The target was a cupin domain-containing protein from Kamptonema.

Target sequence: MKSLPILEKTAIDSGEIVNVSPSQTLDNHVHASTEYMMVLEGELELAMQNPKIGWWYRKICVSGECYEIRPGWVHHVTNLSGERDAMIQRFYE

Starting minibinder sequence: MARKFTPVEPGSSVYKSFPDGNDIIEIEVTLLENGNFRVEYVRTYPDGSEDEEEYYVSENELDKVPDDARELVKQFIEFIKEEAEKEAAQ

Structure prediction before any mutation:
């Protein structure tokens, strides 16, 4: 599970809009920059793995809110709806 | 624009899974609105059947949960405290 690449994200990559289909989990990734994830539509479960102790922190993220994902935390999002798309916009610093 | 850190709010949880012999243990600890914890402890046997225990405990009642779950609850409590300290310091 820990063979995922470390992705370098910069300001050029900021603003990416990603659609998350019903029941889809986007792949795990990790990066050295801080990510700010805005939920544009729907709701998602954000799962982040604490790099220090290795357990997974899970949180429901709701439309209209922005969530900070710290550098070094492996993370993914899952659209828990079986019927509706969710949409996020990602920003990196 | 207002930023929302990833604070620990009621409904947030921590999860851990590991083998125990031929069985799989899964533990999930959820922070509840009242500040207590829901602890779900699931053992899955090789034939796919499951035993599940569910506990509702305060931080002062951790002796009521299995040892593996107790450790996870302690780690979550420490994380909650650390995050609260960071928020207070900004």
């Amino acid at each position: 599970m820990k063979s995922l690449p470390i992705l370098e994200k910069t300001a050029i990559d900021s603003g990416e809009i990603v659609n998350v289909s019903p029941s889809q989990t986007l792949d795990n990734h990790v990066h050295a920059s801080t990510e700010y994830m805005m939920v544009l539509e729907g709701e998602l479960e954000l799962a982040m793995q604490n790099p220090k102790i290795g357990w997974w922190y899970r949180k429901i993220c709701v439309s209209g809110e922005c969530y900070e994902i710290r550098p070094g935390w492996v993370h993914h999002v899952t659209n828990l709806s079986g019927e509706r798309d969710a949409m996020i916009q990602r920003f990196y610093e | 624009m207002a930023r929302k850190f990833t604070p620990v709010e009621p409904g947030s949880s921590v999860y851990k899974s590991f083998p125990d012999g031929n069985d799989i243990i899964e533990i999930e600890v959820t922070l509840l609105e009242n500040g207590n914890f829901r602890v779900e402890y699931v053992r899955t046997y090789p034939d796919g059947s499951e035993d599940e225990e569910e506990y509702y405990v305060s931080e002062n009642e951790l002796d009521k949960v299995p040892d593996d779950a107790r450790e996870l609850v302690k780690q979550f409590i420490e994380f909650i405290k650390e995050e609260a300290e960071k928020e207070a310091a900004q």

Binding was never measured; all structures and effects described here are computed predictions.

The first variant introduced M1W, T6K and K86W into the starting binder, which served as the template. M1 had no stable contact, T6 grazed target K59, and K86 lay near the like-charged target R70. Binding was expected to be weaker than the template's. The variant could not be placed reliably on the target, so the cause remained open.

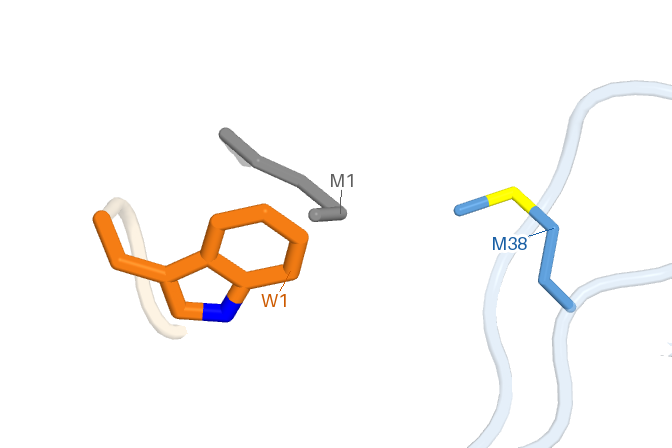
M1W near target M38, overlaid on the template's pose, with the old side chain gray, the new one orange and target residues blue. Throughout, dashed lines are the polar contacts of just the one model drawn; a bond that most other predictions lack is treated as absent in the text.

K4S, F79W and K86P came next. K4 brushed target C66, Y67 and E68, helical F79 rested against target W55, Y57 and W73, and K86 neighbored target R70. The prediction was a setback. No dependable pose emerged; proline may have disturbed the helix, or tryptophan crowded the aromatic patch.

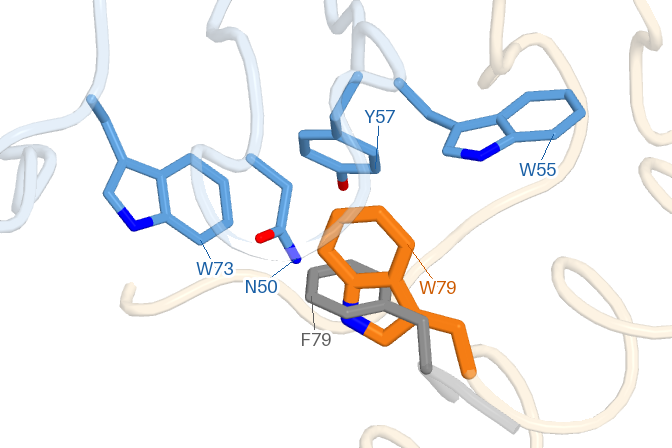
F79W with target N50, W55, Y57 and W73.

P7Y, V8I and S13Y altered two loop residues contacting target Y57 and a first-strand residue whose backbone paired with target R58. Together they were predicted to disfavor complex formation. The binding mode was uncertain, although all three side chains were larger and may have fitted poorly.

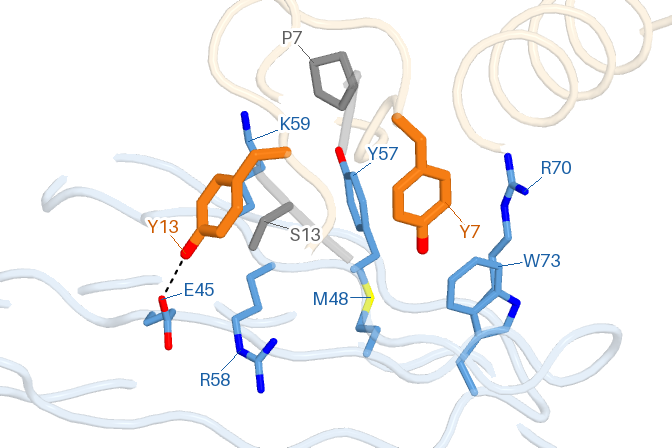
S13Y and P7Y with target E45, M48, Y57, R58, K59, R70 and W73.

S13Y was also combined with K4T and E28K. K4 lightly touched target residues 66–68, while S13 and E28 held target R58 by backbone pairing and a salt bridge, respectively. In the model, the set seemed to hurt binding. With no reliable complex, bulk at position 13 and the lost salt bridge were both possible causes.

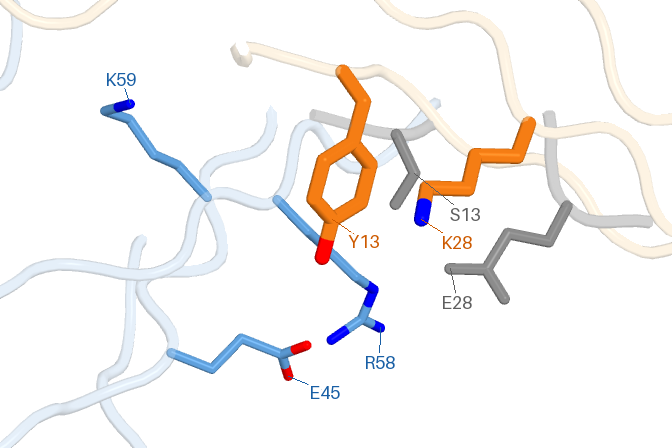
S13Y and E28K with target E45, R58 and K59.

K4A, Y15D and F76H removed light contacts from K4 to target residues 66–68 and from F76 to target Y57, and replaced Y15, which paired with target W56 and lay against target R58. Weaker binding than the template's was expected. The pose was unresolved, and no single mutation could be blamed.

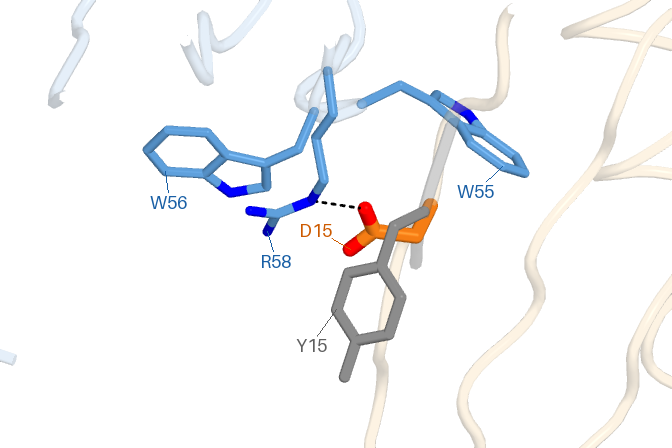
Y15D with target W55, W56 and R58.

F5M, F76M and E83L replaced residues that respectively leaned on target E68, grazed target Y57 and formed a salt bridge with target R70. The computed result was a setback. No trustworthy contacts were available to explain it.

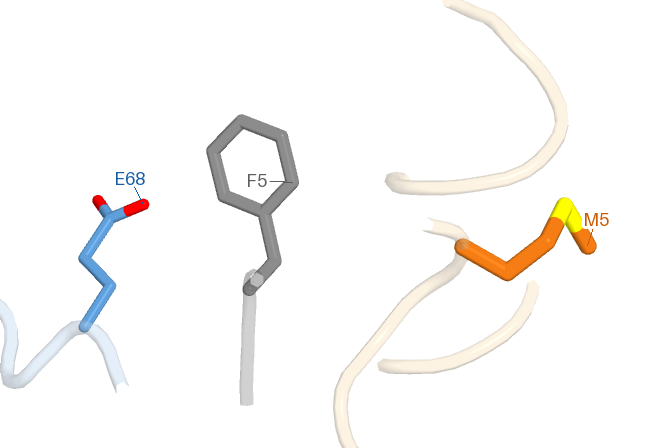
F5M near target E68, overlaid on the template's pose.

The next variant carried T6Y, S12D and K86R. T6 skimmed target K59, S12 hydrogen-bonded to and lay against target Y57, and K86 sat near target R70. The combination was predicted to strongly favor complex formation and became the template. Y6 packed against target K59 and Y67 and hydrogen-bonded to target E65. D12 retained the serine's contacts and added a salt bridge to target K59, while R86 formed one with target E68 despite remaining near R70. Added packing and complementary charges probably contributed, though their shares were not separable.

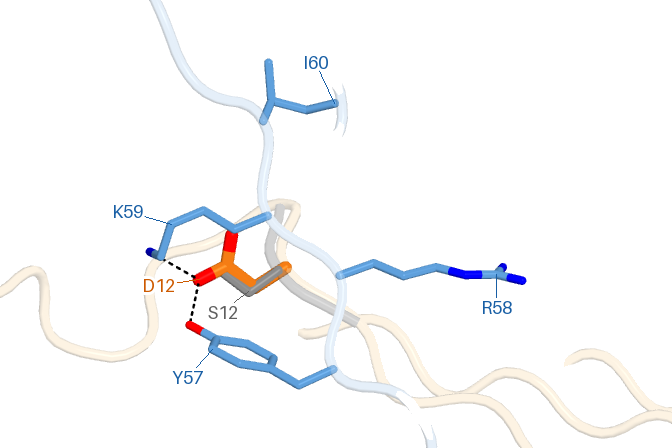
S12D with target Y57, R58, K59 and I60.

S13G, Y15A and Q75I followed. S13 and Y15 paired with the target strand, Y15 also covered target W56 and R58, and Q75 touched and hydrogen-bonded to target W55. The mutations seemed not to matter for predicted binding, and the template stayed. The Y15 packing, the Q75 hydrogen bond and the contact of binder L72 with target W55 disappeared, but both backbone pairings survived, suggesting that these mattered more.

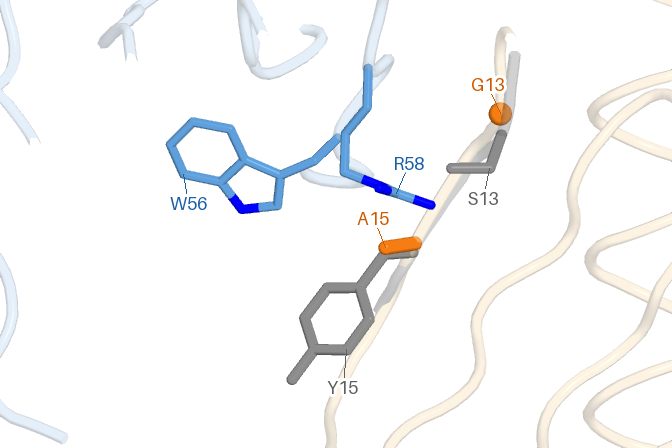
Y15A and S13G with target W56 and R58.

F5N and V14I changed the residues resting on target E68 and on target W55 and Y57, respectively. Binding was expected to be stronger than the template's, and both were carried forward. N5 only grazed target E68, and binder Q75 stopped packing against target W55. I14 kept both aromatic partners and may have filled the space beside them better, but the contacts offered no clear explanation.

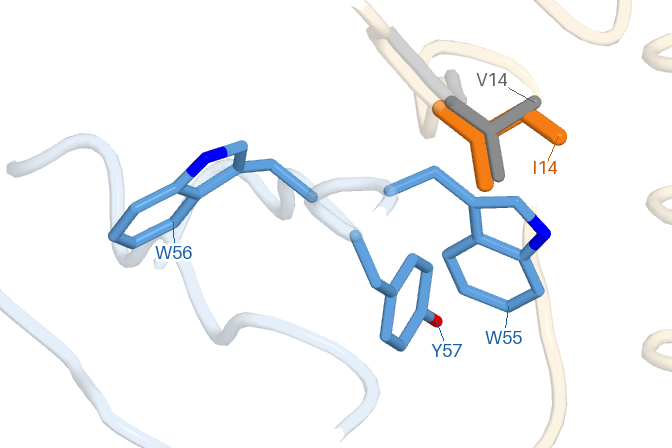
V14I with target W55, W56 and Y57.

S13F, Y15N and E28Q changed three neighbors of target R58, held by backbone pairing, packing and a salt bridge, respectively. The prediction was a setback. Strand pairing persisted, F13 lay against target R58 and N15 hydrogen-bonded to it, but Q28 lost contact. Binder M1 and K4 also lost interactions with target M38 and E65. These losses, or bulk at position 13, may have outweighed the gains.

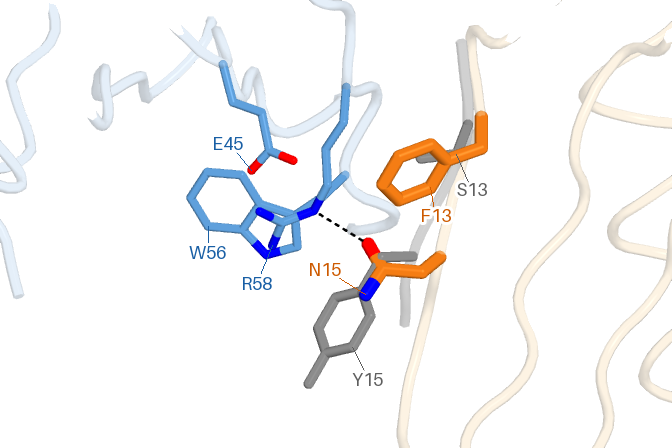
Y15N and S13F with target E45, W56 and R58.

M1S, D12M and E83P replaced residues contacting target M38, target Y57 and K59, and target R70, respectively. They were predicted to strongly disfavor complex formation. No reliable pose remained. Methionine could not reproduce the salt bridge or hydrogen bond of D12, and proline may have distorted the helix.

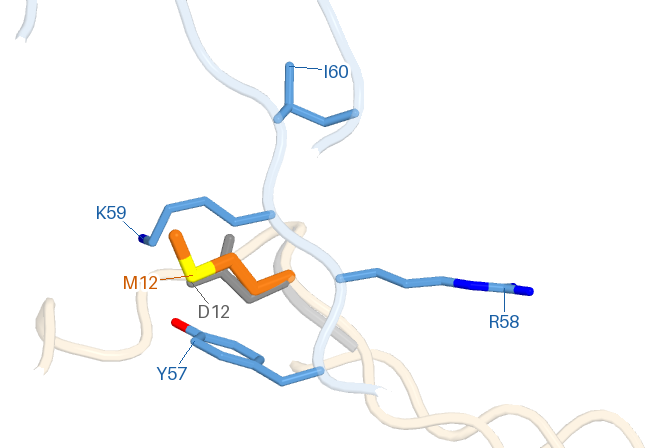
D12M with target Y57, R58, K59 and I60, overlaid on the template's pose.

K4V, Y15E and E83M were then combined. In this template, K4 formed a salt bridge with target E65 and backbone hydrogen bonding with target E68, Y15 lay on target W56 and R58, and E83 formed a salt bridge with target R70. The set seemed to help modelled binding greatly and became the template. V4 nestled against target Y36, C66, Y67 and E68, while binder N5 gained backbone pairing with target C66, a hydrogen bond to E65 and packing on Y67. E15 kept its strand pairing and added a salt bridge to target R58. The reseated N-terminal loop and new charge pair probably outweighed the losses, which included the salt bridges of binder residues 3, 4 and 83.

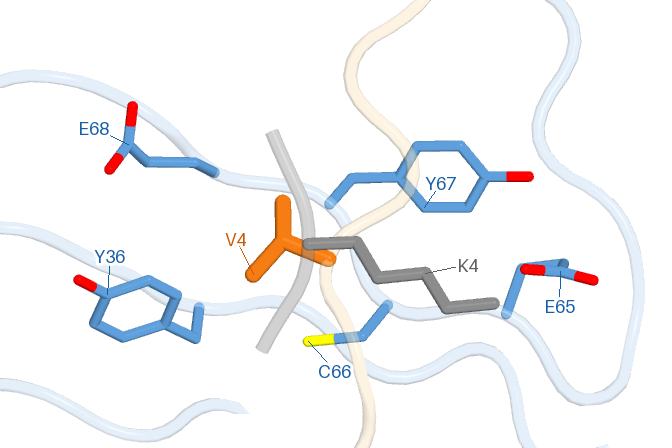
K4V with target Y36, E65, C66, Y67 and E68.

N5Y, P7W and Q75V replaced residues contacting target residues 65–67, target K59, and target I53 and W55, respectively. Binding was expected to be on par with the template's, and the mutations were not kept. Side-chain hydrogen bonds to target E65 and W55 were lost, but positions 5 and 7 retained their backbone bonds, which may explain the tolerance.

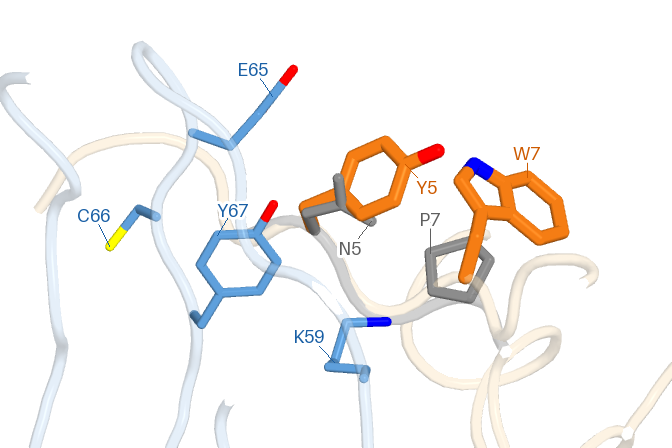
N5Y and P7W with target K59, E65, C66 and Y67.

V8D and S13K altered the loop residue resting on target Y57 and the strand residue paired with target R58. The computed result was a large setback. D8 made only slight contact with target Y57, K13 lay against target R58, and binder P7 lost its backbone bond to target K59. Losing hydrophobic packing and placing lysine beside arginine were both plausible penalties.

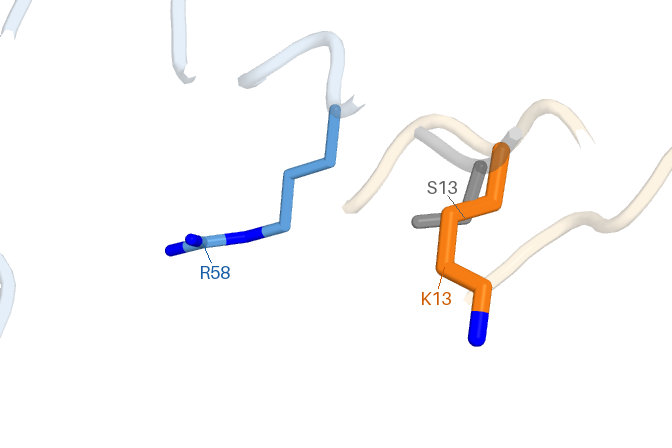
S13K with target R58.

E15S and E28K removed two acids near target R58: E15 formed a salt bridge with it, whereas E28 by now only brushed it. They were predicted to leave complex formation unaffected, and the template stayed. S15 kept the strand pairing and hydrogen-bonded to target R58, perhaps compensating for the salt bridge. K28 made no stable contact, so its charge probably mattered little here.

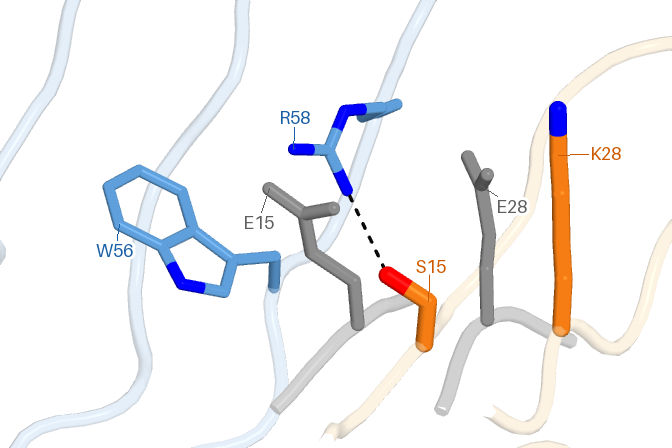
E15S and E28K with target W56 and R58.

E28A and F79Y changed that marginal neighbor of target R58 and the ring lying on target W55 and Y57. The pair seemed not to matter for predicted binding and was not retained. A28 lost contact, while Y79 kept both partners and reached target W73, suggesting room for a hydroxyl but no evident need for one.

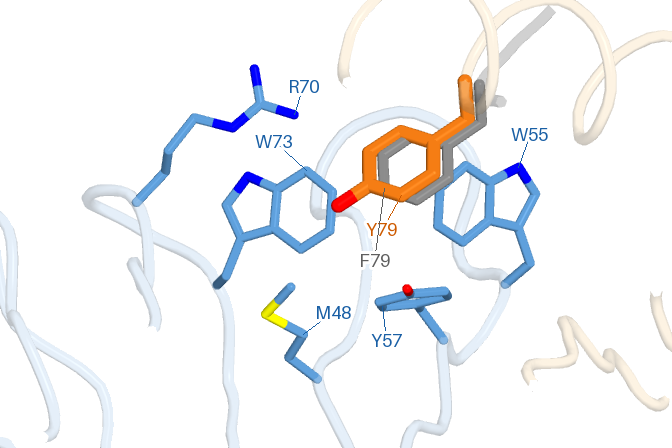
F79Y with target M48, W55, Y57, R70 and W73.

M1G, V8T and L72N replaced hydrophobic residues resting on target Y36, Y57 and W55, respectively. Binding was expected to be much weaker than the template's. G1 and N72 lost contact, T8 only grazed target Y57, and binder Q75 and I14 released target W55 and W56, respectively. Uncovering these aromatic rings was the likely cost.

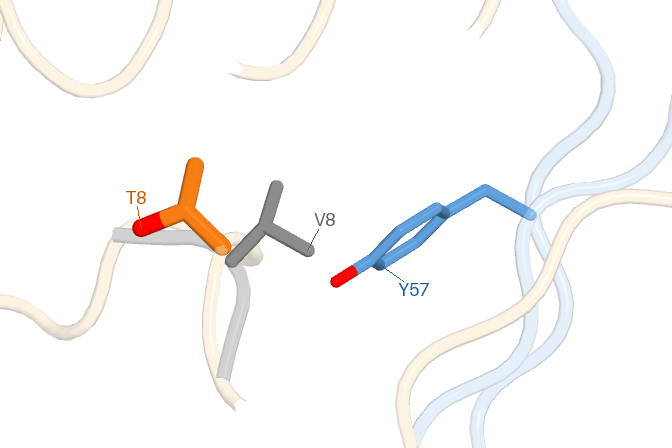
V8T with target Y57, the old binder overlaid on the new pose.

The best design carried K4V, F5N, T6Y, S12D, V14I, Y15E, E83M and K86R. It had a confidently modelled interface and was predicted to bind far better than the starting binder.

Final sequence: MARVNYPVEPGDSIEKSFPDGNDIIEIEVTLLENGNFRVEYVRTYPDGSEDEEEYYVSENELDKVPDDARELVKQFIEFIKEMAEREAAQ

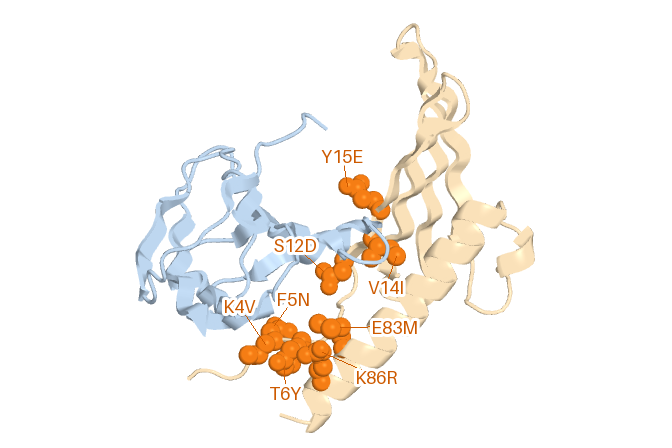
The final complex, with the target pale blue, the binder pale orange and side chains differing from the start as orange spheres.

Overall, the predictions favored backbone pairing of binder positions 13 and 15 with target R58 and W56, and of position 5 with target C66. They favored hydrophobic side chains over the target's aromatic residues: valine at 4 against Y36 and Y67, and V8, I14, L72 and phenylalanine or tyrosine at 79 against W55 and Y57. The preferred polar partners were aspartate at 12 for target K59, glutamate or serine at 15 for target R58, and arginine at 86 for target E68, with tyrosine at 6 also contacting E68 in the final model. Because mutations were always combined, individual preferences remained inferences. On that basis, the predictions argued against replacing V8, particularly with polar residues, and against a polar residue at 72, large or basic side chains at 13, and proline at helical positions 83 and 86.